Designing a minibinder against a diphosphokinase

The target is 2-amino-4-hydroxy-6-hydroxymethyldihydropteridine diphosphokinase from Synechococcales.

Target sequence: MPLCRKTSAVALGSNLGDSLELLSTAAQALQQLAAAGSFRCSPLFRTAPVGGPVDQPDFINAVVLLDWQDTPEQLLQQLQQLEAAAGRQRLIANGPRSLDLDLLWCGMEQRCSAFLELPHPRLAQRRFVLQPLAALDPTLVPPGQGLSVSALLARVEQLGEEPPPEQLQFPHSWPG

Starting binder sequence: RRKIKVIVLKLPEDVEDEDFKNKNIIFISRKDGYNVLVGNYVYEIKNLEELIEIAEKFKDKKKVYEVLKKLIELLKKQ

Here is the predicted structure of the unmutated complex.
């Protein structure tokens, strides 16, 4: 069966350890895994923790778009390996560190298994996903949503359940 | 301060072993060490000399071994 390019979105998040290093290496790996010329990366956003101790670390979030030529399951496996590499070496030796890579969609593929749900079932309710997506393309209509990213973001903002993300100004190149 | 560096090398499409079919070799330079992903295998190393030892683990997987040697050559030029 010939493999078709599938425009895909991946959400990146980190709230422990050297978050910028973890996010940068993950994004650089995704850039090289992507089909040539397809990689796009949002700015970085800082999201304050909700309802916890004042000393909780902020989350740093981004979203990437890329074309993938293999199965959604193989893309997920790559994301899981990047998460394992980021956490296994640094967090064990020097304390815990967090890198979350979420597959938001992969072309028009649908999955509803214990292993993988596509499109991601909560993407339309997450401001820390929608705001980076809007920075990339506010007119984008994510698979299965029926509304543009800007419309989805406006809906989530009206609910007021999440604090607004702060776009970070980064003095050296991101993702590197 | 160490420059963050990621190198992705594609394995040949005709690799027969399931652990490497449609997979890549990924090298990640981190602040305090390195990660090397070889298909389904993940290695953490503290120095680049350990990469030679990792490559030798795949000596009997000729196509994988050749790509690992290419990685080593790329890193020596830096």
């Amino acid at each position: 069966m010939p493999l078709c390019r599938k425009t895909s979105a991946v959400a990146l998040g980190s709230n422990l350890g050297d978050s910028l290093e973890l996010l940068s290496t993950a994004a650089q790996a995704l850039q090289q895994l992507a089909a040539a010329g397809s990689f796009r990366c949002s700015p970085l956003f800082r999201t304050a923790p909700v309802g916890g101790p004042v000393d909780q670390p902020d989350f740093i979030n981004a979203v990437v778009l890329l074309d993938w030529q293999d199965t959604p399951e193989q893309l997920l496996q790559q994301l899981q390996q990047l998460e394992a590499a980021a956490g296994r070496q640094r967090l064990i030796a020097n304390g815990p560190r967090s890198l979350d890579l979420d597959l938001l969609w992969c072309g028009m593929e649908q999955r509803c298994s214990a292993f993988l749900e596509l499109p991601h079932p909560r993407l339309a309710q997450r401001r820390f996903v929608l705001q980076p997506l809007a920075a990339l393309d506010p007119t984008l209509v994510p698979p299965g949503q029926g509304l543009s990213v800007s419309a989805l973001l406006a809906r989530v903002e009206q609910l007021g359940e999440e604090p607004p993300p702060e776009q970070l100004q980064f003095p050296h190149s991101w993702p590197g | 301060r160490r420059k963050i560096k990621v190198i992705v090398l594609k394995l040949p499409e005709d690799v027969e072993d399931e652990d490497f079919k449609n997979k890549n070799i990924i090298f990640i330079s981190r602040k305090d060490g390195y990660n090397v992903l070889v298909g389904n295998y993940v290695y953490e190393i503290k120095n680049l000399e350990e990469l030679i030892e990792i490559a030798e683990k795949f000596k009997d997987k000729k196509k994988v071994y050749e790509v690992l040697k290419k990685l080593i050559e790329l890193l020596k030029k830096q």

Every structure and outcome here is a computed prediction about the interface, not a laboratory measurement.

What happens when the starting binder, our first baseline, takes R30S in strand 2 and G33V in strand 3?

Result: The pair is predicted to weaken binding. In the baseline, R30 hydrogen-bonds to target T25 and rests against target A86, while G33 grazes target Q89. The variant cannot be placed reliably. Serine may be too short to replace arginine, but neither substitution is tested alone.

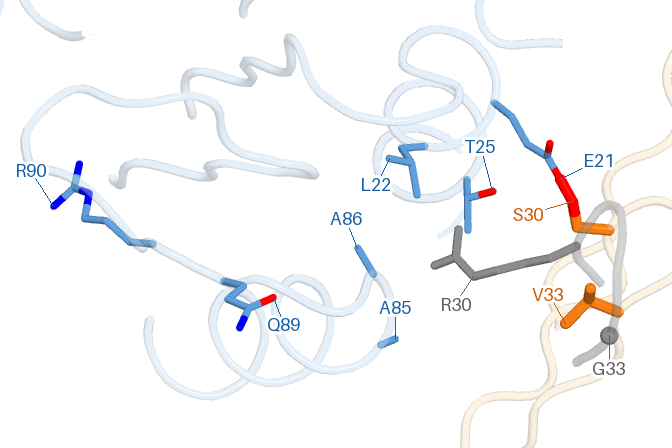
R30S and G33V with target T25, A86 and Q89; old side chains are gray, new ones orange and target residues blue. Only one of the repeated predictions is pictured each time, with dashes for its possible hydrogen bonds; the text counts only contacts that most of the models share.

How does strand 1 respond to V6L and V8H?

Result: Predicted binding weakens. Both baseline valines form backbone hydrogen bonds to target Q32; V6 also meets target T25, Q28 and A29, and V8 meets target Q32 and L33. Larger side chains may fit poorly here, though no dependable pose emerges to show it.

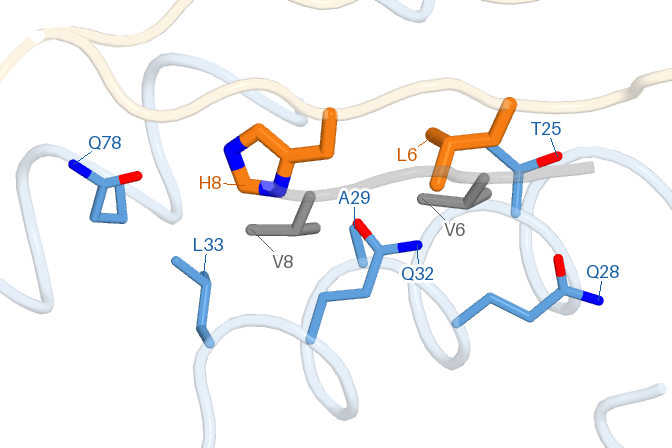
V6L and V8H with target T25, Q28, A29, Q32 and L33.

What about V6A and R30H, together with K31R in a loop?

Result: This variant is predicted to weaken binding. Its position is uncertain. Shorter side chains could cost binder positions 6 and 30 their contacts with target T25, and the fate of K31's backbone hydrogen bond to target E21 is unknown.

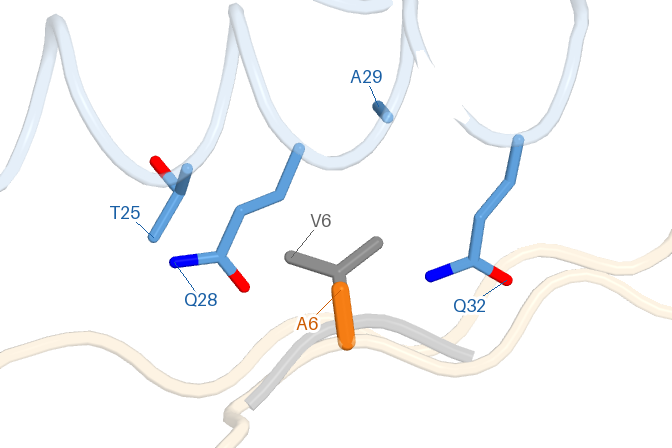
V6A, overlaid on the baseline pose, with target T25, Q28, A29 and Q32.

What follows from K5E and K31A in loops, plus Y34F in strand 3?

Result: Binding is expected to weaken. Baseline K5 and Y34 only brush target Q28 and Q89, respectively, while K31 bonds to target E21. Removing two positive charges near that glutamate may be unfavorable, but there is no trustworthy pose to inspect.

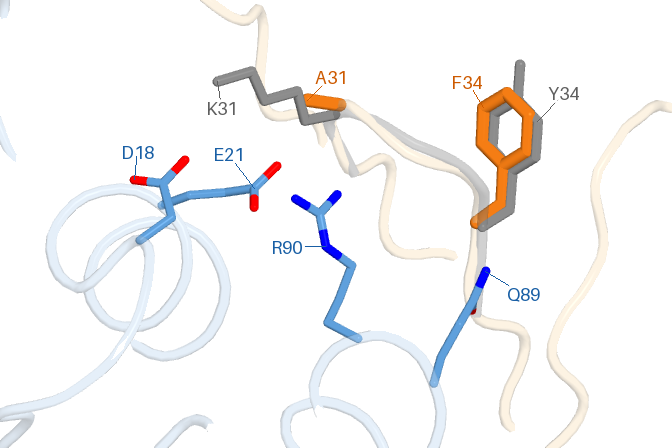
K31A and Y34F, overlaid on the baseline pose, with target D18, E21 and Q89.

How do E44K and I45N in strand 4 fare?

Result: Predicted binding is essentially unchanged, and the baseline stays. Position 44 trades contact with target R88 for a glancing touch on target G87; position 45 has no lasting contact either way. The binder shifts, gaining contacts with target Q78, L82 and A85 while losing K31's bond to target E21, changes that may cancel.

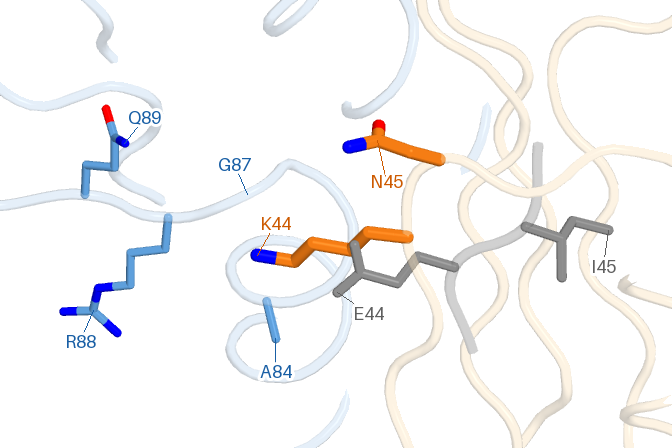
E44K and I45N with target G87 and R88.

What does L37I do in strand 3?

Result: It leaves predicted binding about level and is not kept. Both isomers lie against target Q81 and A85, suggesting that either hydrophobic shape fits. New hydrogen bonds from binder N22 and N24 to target Q77, Q78 and Q81 bring no evident benefit.

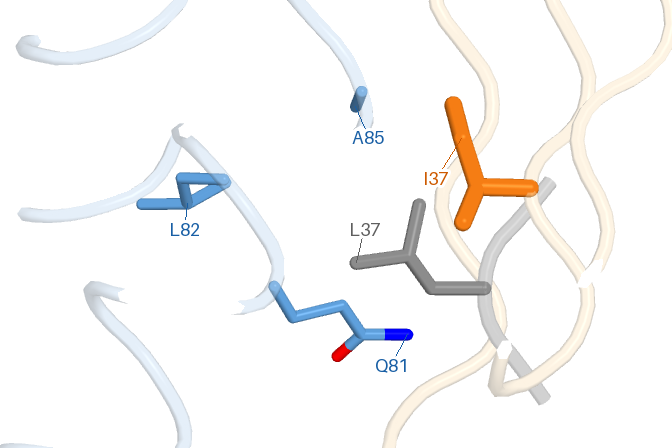
L37I with target Q81, L82 and A85.

Where does combining V8S, R30H and I45N lead?

Result: The combination is predicted to weaken binding. No reliable pose is found. Serine offers less nonpolar surface for target L33, and histidine may not reach target T25 as arginine does. These are likelier causes than I45N, which appeared earlier in a neutral variant.

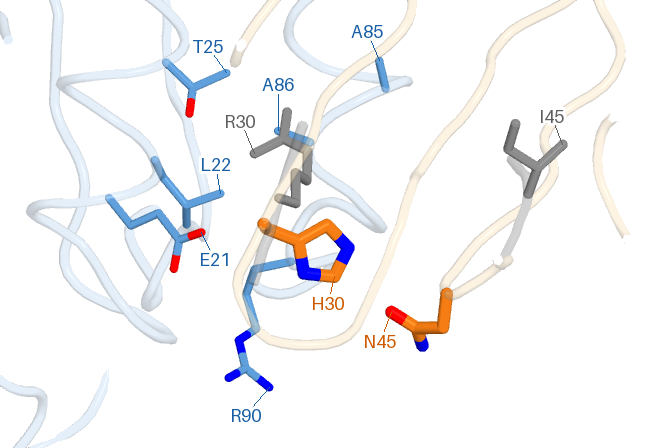
R30H and I45N with target E21, T25 and A86.

What is the effect of V42T in strand 4?

Result: V42T is predicted to strengthen binding and joins the baseline. Threonine keeps valine's branched shape but replaces a methyl with a hydroxyl. The valine touches target A85, whereas the threonine has no consistent partner in this variant, so the contacts do not explain the gain.

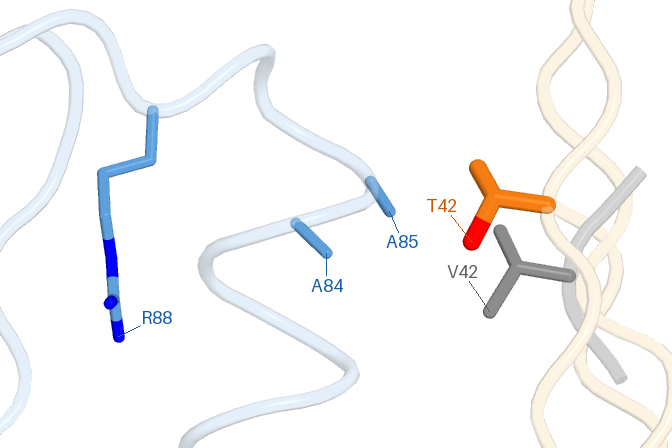
V42T with target A84, A85 and R88.

What comes of N35A in strand 3, E44L in strand 4 and V64L in helix 2?

Result: Together they are predicted to strengthen binding greatly, and all three are carried forward. A35 retains contact with target A85, L44 gains one, and position 64 stays off the interface. Binder R30 also settles against target L22, T25 and A86, while binder N24 loses a hydrogen bond to target Q78. Nonpolar neighbors plausibly suit the methyl group of target A85, although no single substitution can take the credit.

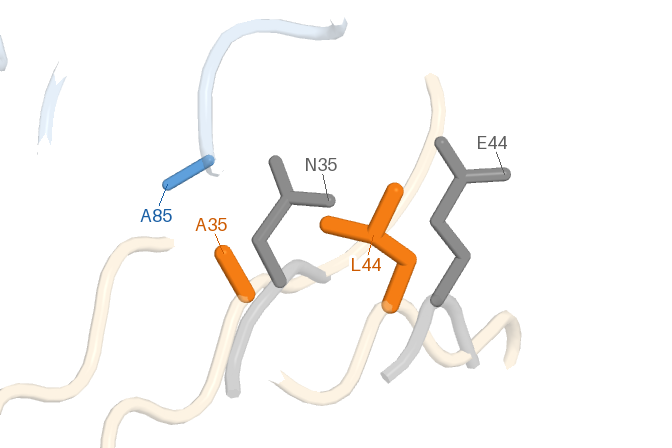
N35A and E44L with target A85.

How does the binder handle S29D in strand 2 and K31Y in the following loop?

Result: Predicted binding weakens sharply. Baseline K31 forms a salt bridge with target D18 and contacts target E21, while S29 skims target T25. Neither replacement holds a contact, and binder R30 loses interactions with target E21, L22 and T25. Although binder K5 gains a salt bridge to target E21, a more negative binder probably suits this acidic patch poorly.

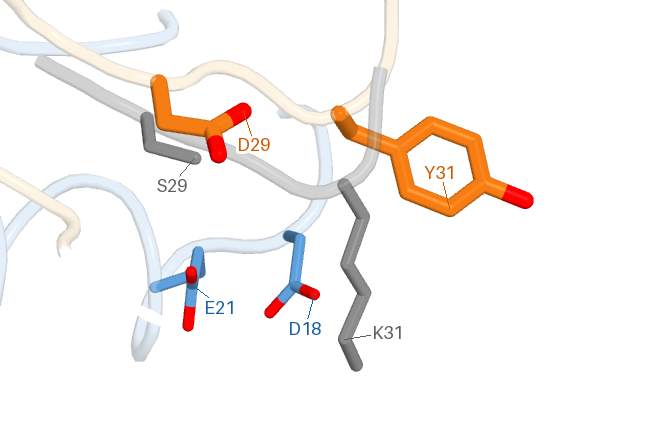
K31Y and S29D with target D18 and E21.

What if the loop between strands 3 and 4 takes N40D?

Result: The substitution is predicted to weaken binding. Aspartate preserves the hydrogen bonds to target Q77 and Q81, so local contacts offer no explanation. Farther away, binder R30 loses its packing against target T25 and binder K5 pairs with target E21; the added charge may act indirectly.

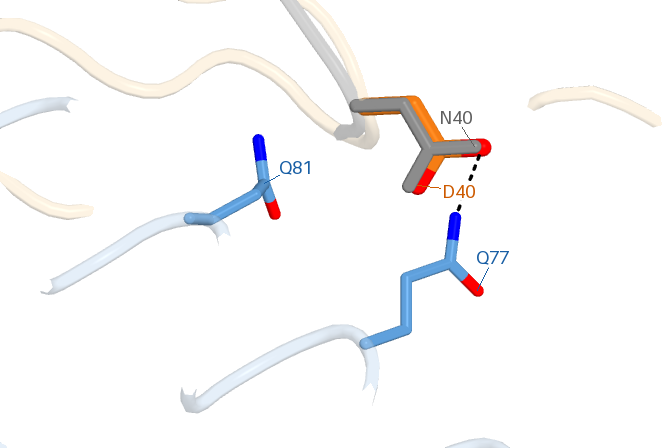
N40D with target Q77 and Q81.

How does N24L in strand 2 compare with the baseline?

Result: It is predicted to weaken binding substantially. Asparagine only grazes target L33 and Q78, whereas leucine presses against both and engages target Q81. The binder shifts, gaining some contacts but losing those of K23, I26 and R30 with target Q77, L33 and E21, respectively. A closer local fit seems to disturb the wider interface.

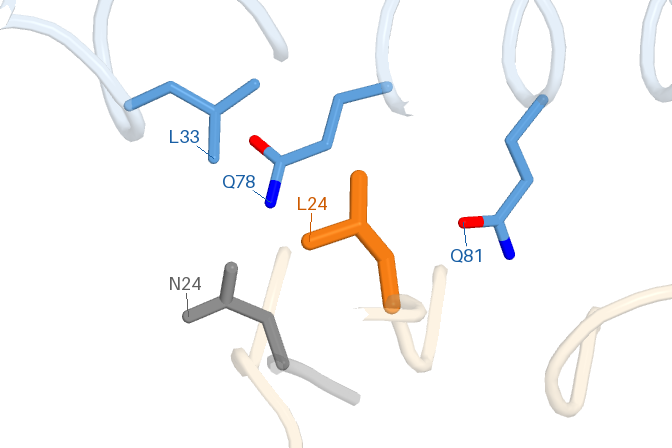
N24L with target L33, Q78 and Q81.

What do N22Y in a loop and N24F and R30K in strand 2 produce?

Result: Weaker binding is predicted. Position 22 stays peripheral, and F24 rests on target L33. K30 keeps arginine's hydrogen bond to the backbone of target A85 but loses its contacts with target E21, L22, T25 and A86. Bonds from binder K23 and K31 also disappear. Positive charge alone may not replace arginine's broad guanidinium group, though the other substitutions could contribute.

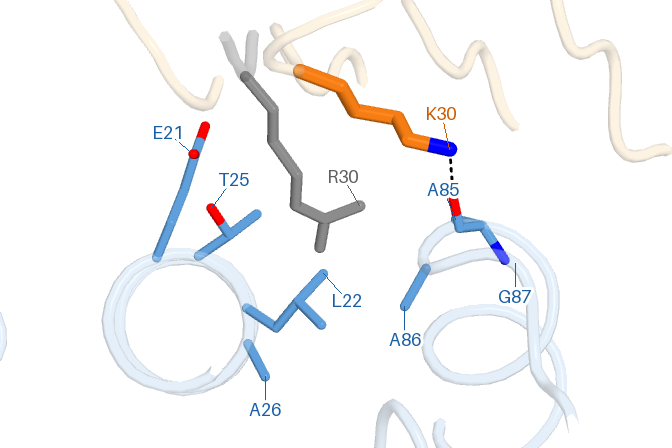
R30K with target E21, L22, T25, A85 and A86.

And if the substitutions are N22F, R30E and L37I?

Result: Binding is predicted to weaken severely. The variant has no convincing pose. Baseline N22 hardly meets the target, and L37I was neutral earlier, so suspicion falls on R30E, which replaces a well-connected arginine with a negative charge near target E21.

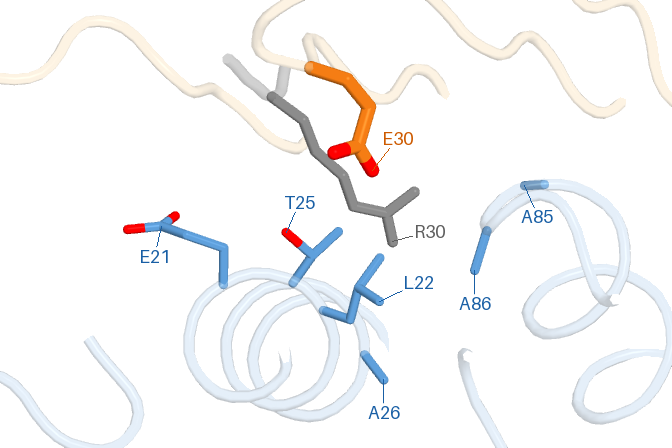
R30E with target E21, L22, T25 and A86.

What does Y41E change in strand 4?

Result: This substitution is predicted to weaken binding greatly. The backbone hydrogen bond to target Q81 gives way to a faint contact. Binder R30 loses its hold on target T25 and binder K31 its packing against target E21, although binder N24 gains contact with target L33. The aromatic ring may help position the strand.

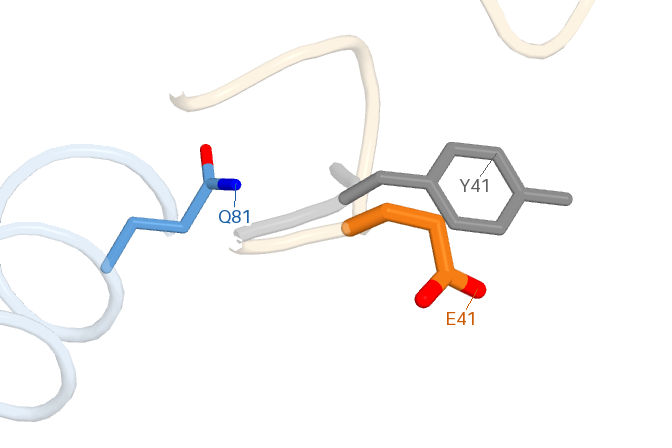
Y41E with target Q81.

How do I7T in strand 1 and L44I in strand 4 turn out?

Result: The pair is predicted to strengthen binding, and both enter the baseline. Position 7 still brushes target Q32, and position 44 still sits against target A85, leaving the gain unexplained by contacts. Isoleucine's general preference for strands is one possible contribution.

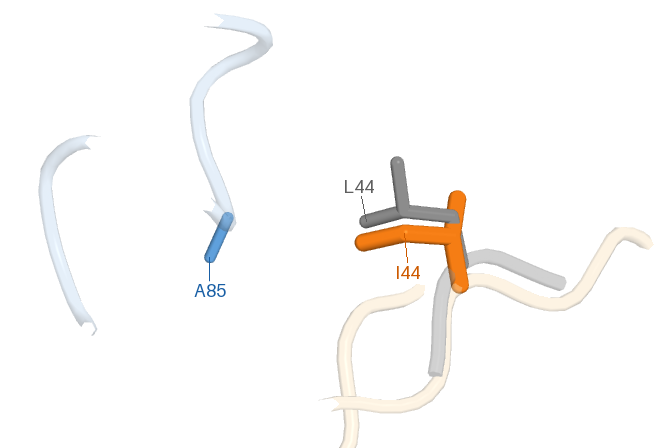
L44I with target A85.

What happens with T7Y and V8D in strand 1, plus N24Y in strand 2?

Result: Predicted binding becomes much weaker, so the baseline stands. The variant cannot be positioned with confidence. T7 and N24 touch the target only lightly, but V8 nestles against target Q32 and L33, where a charged aspartate could be costly. The two bulky tyrosines may also interfere.

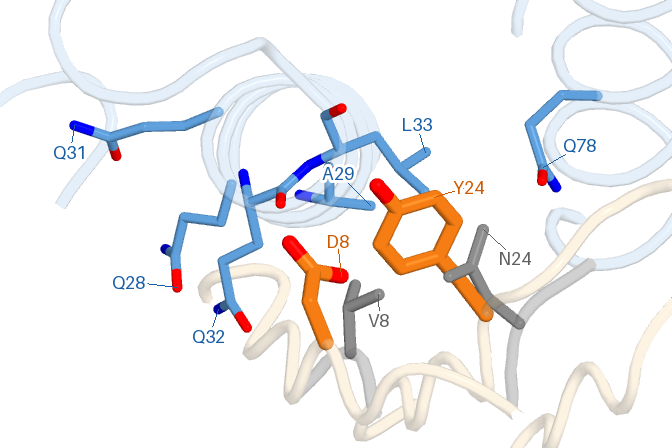
N24Y and V8D, overlaid on the baseline pose, with target Q32, L33 and Q78.

The best design carries I7T, N35A, V42T, E44I and V64L relative to the start. It is predicted to bind far more strongly, with a confidently modelled interface.

Final binder sequence: RRKIKVTVLKLPEDVEDEDFKNKNIIFISRKDGYAVLVGNYTYIIKNLEELIEIAEKFKDKKKLYEVLKKLIELLKKQ

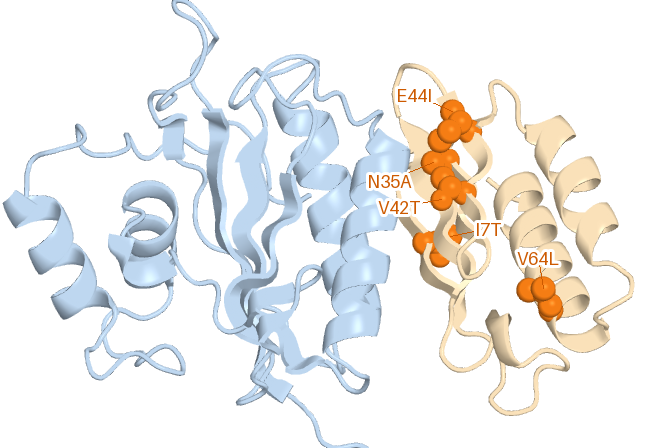
The final complex, with the target pale blue, the binder pale orange and side chains that differ from the start as orange spheres.

The predictions favor a binder that lays compact hydrophobic side chains along the target's helices: V6, V8, I26 and I28 cover the stretch from target T25 to L33. They also favor arginine at binder position 30, reaching target E21, L22, T25 and A85, and lysine at 31, pairing with target D18.

Around target A85, the favored design has isoleucine at binder position 44 and threonine at 42, with a small alanine at 35. In the final complex, T42 also hydrogen-bonds to target Q81, joining backbone bonds from binder G39, N40 and Y41 and packing from L37. Binder K23 adds a hydrogen bond to target Q77.

The predictions argue against N24L, N40D and Y41E, each tested alone. From combined substitutions, they also caution against aromatic residues at binder position 24 and against replacing binder V6, V8, R30 or K31.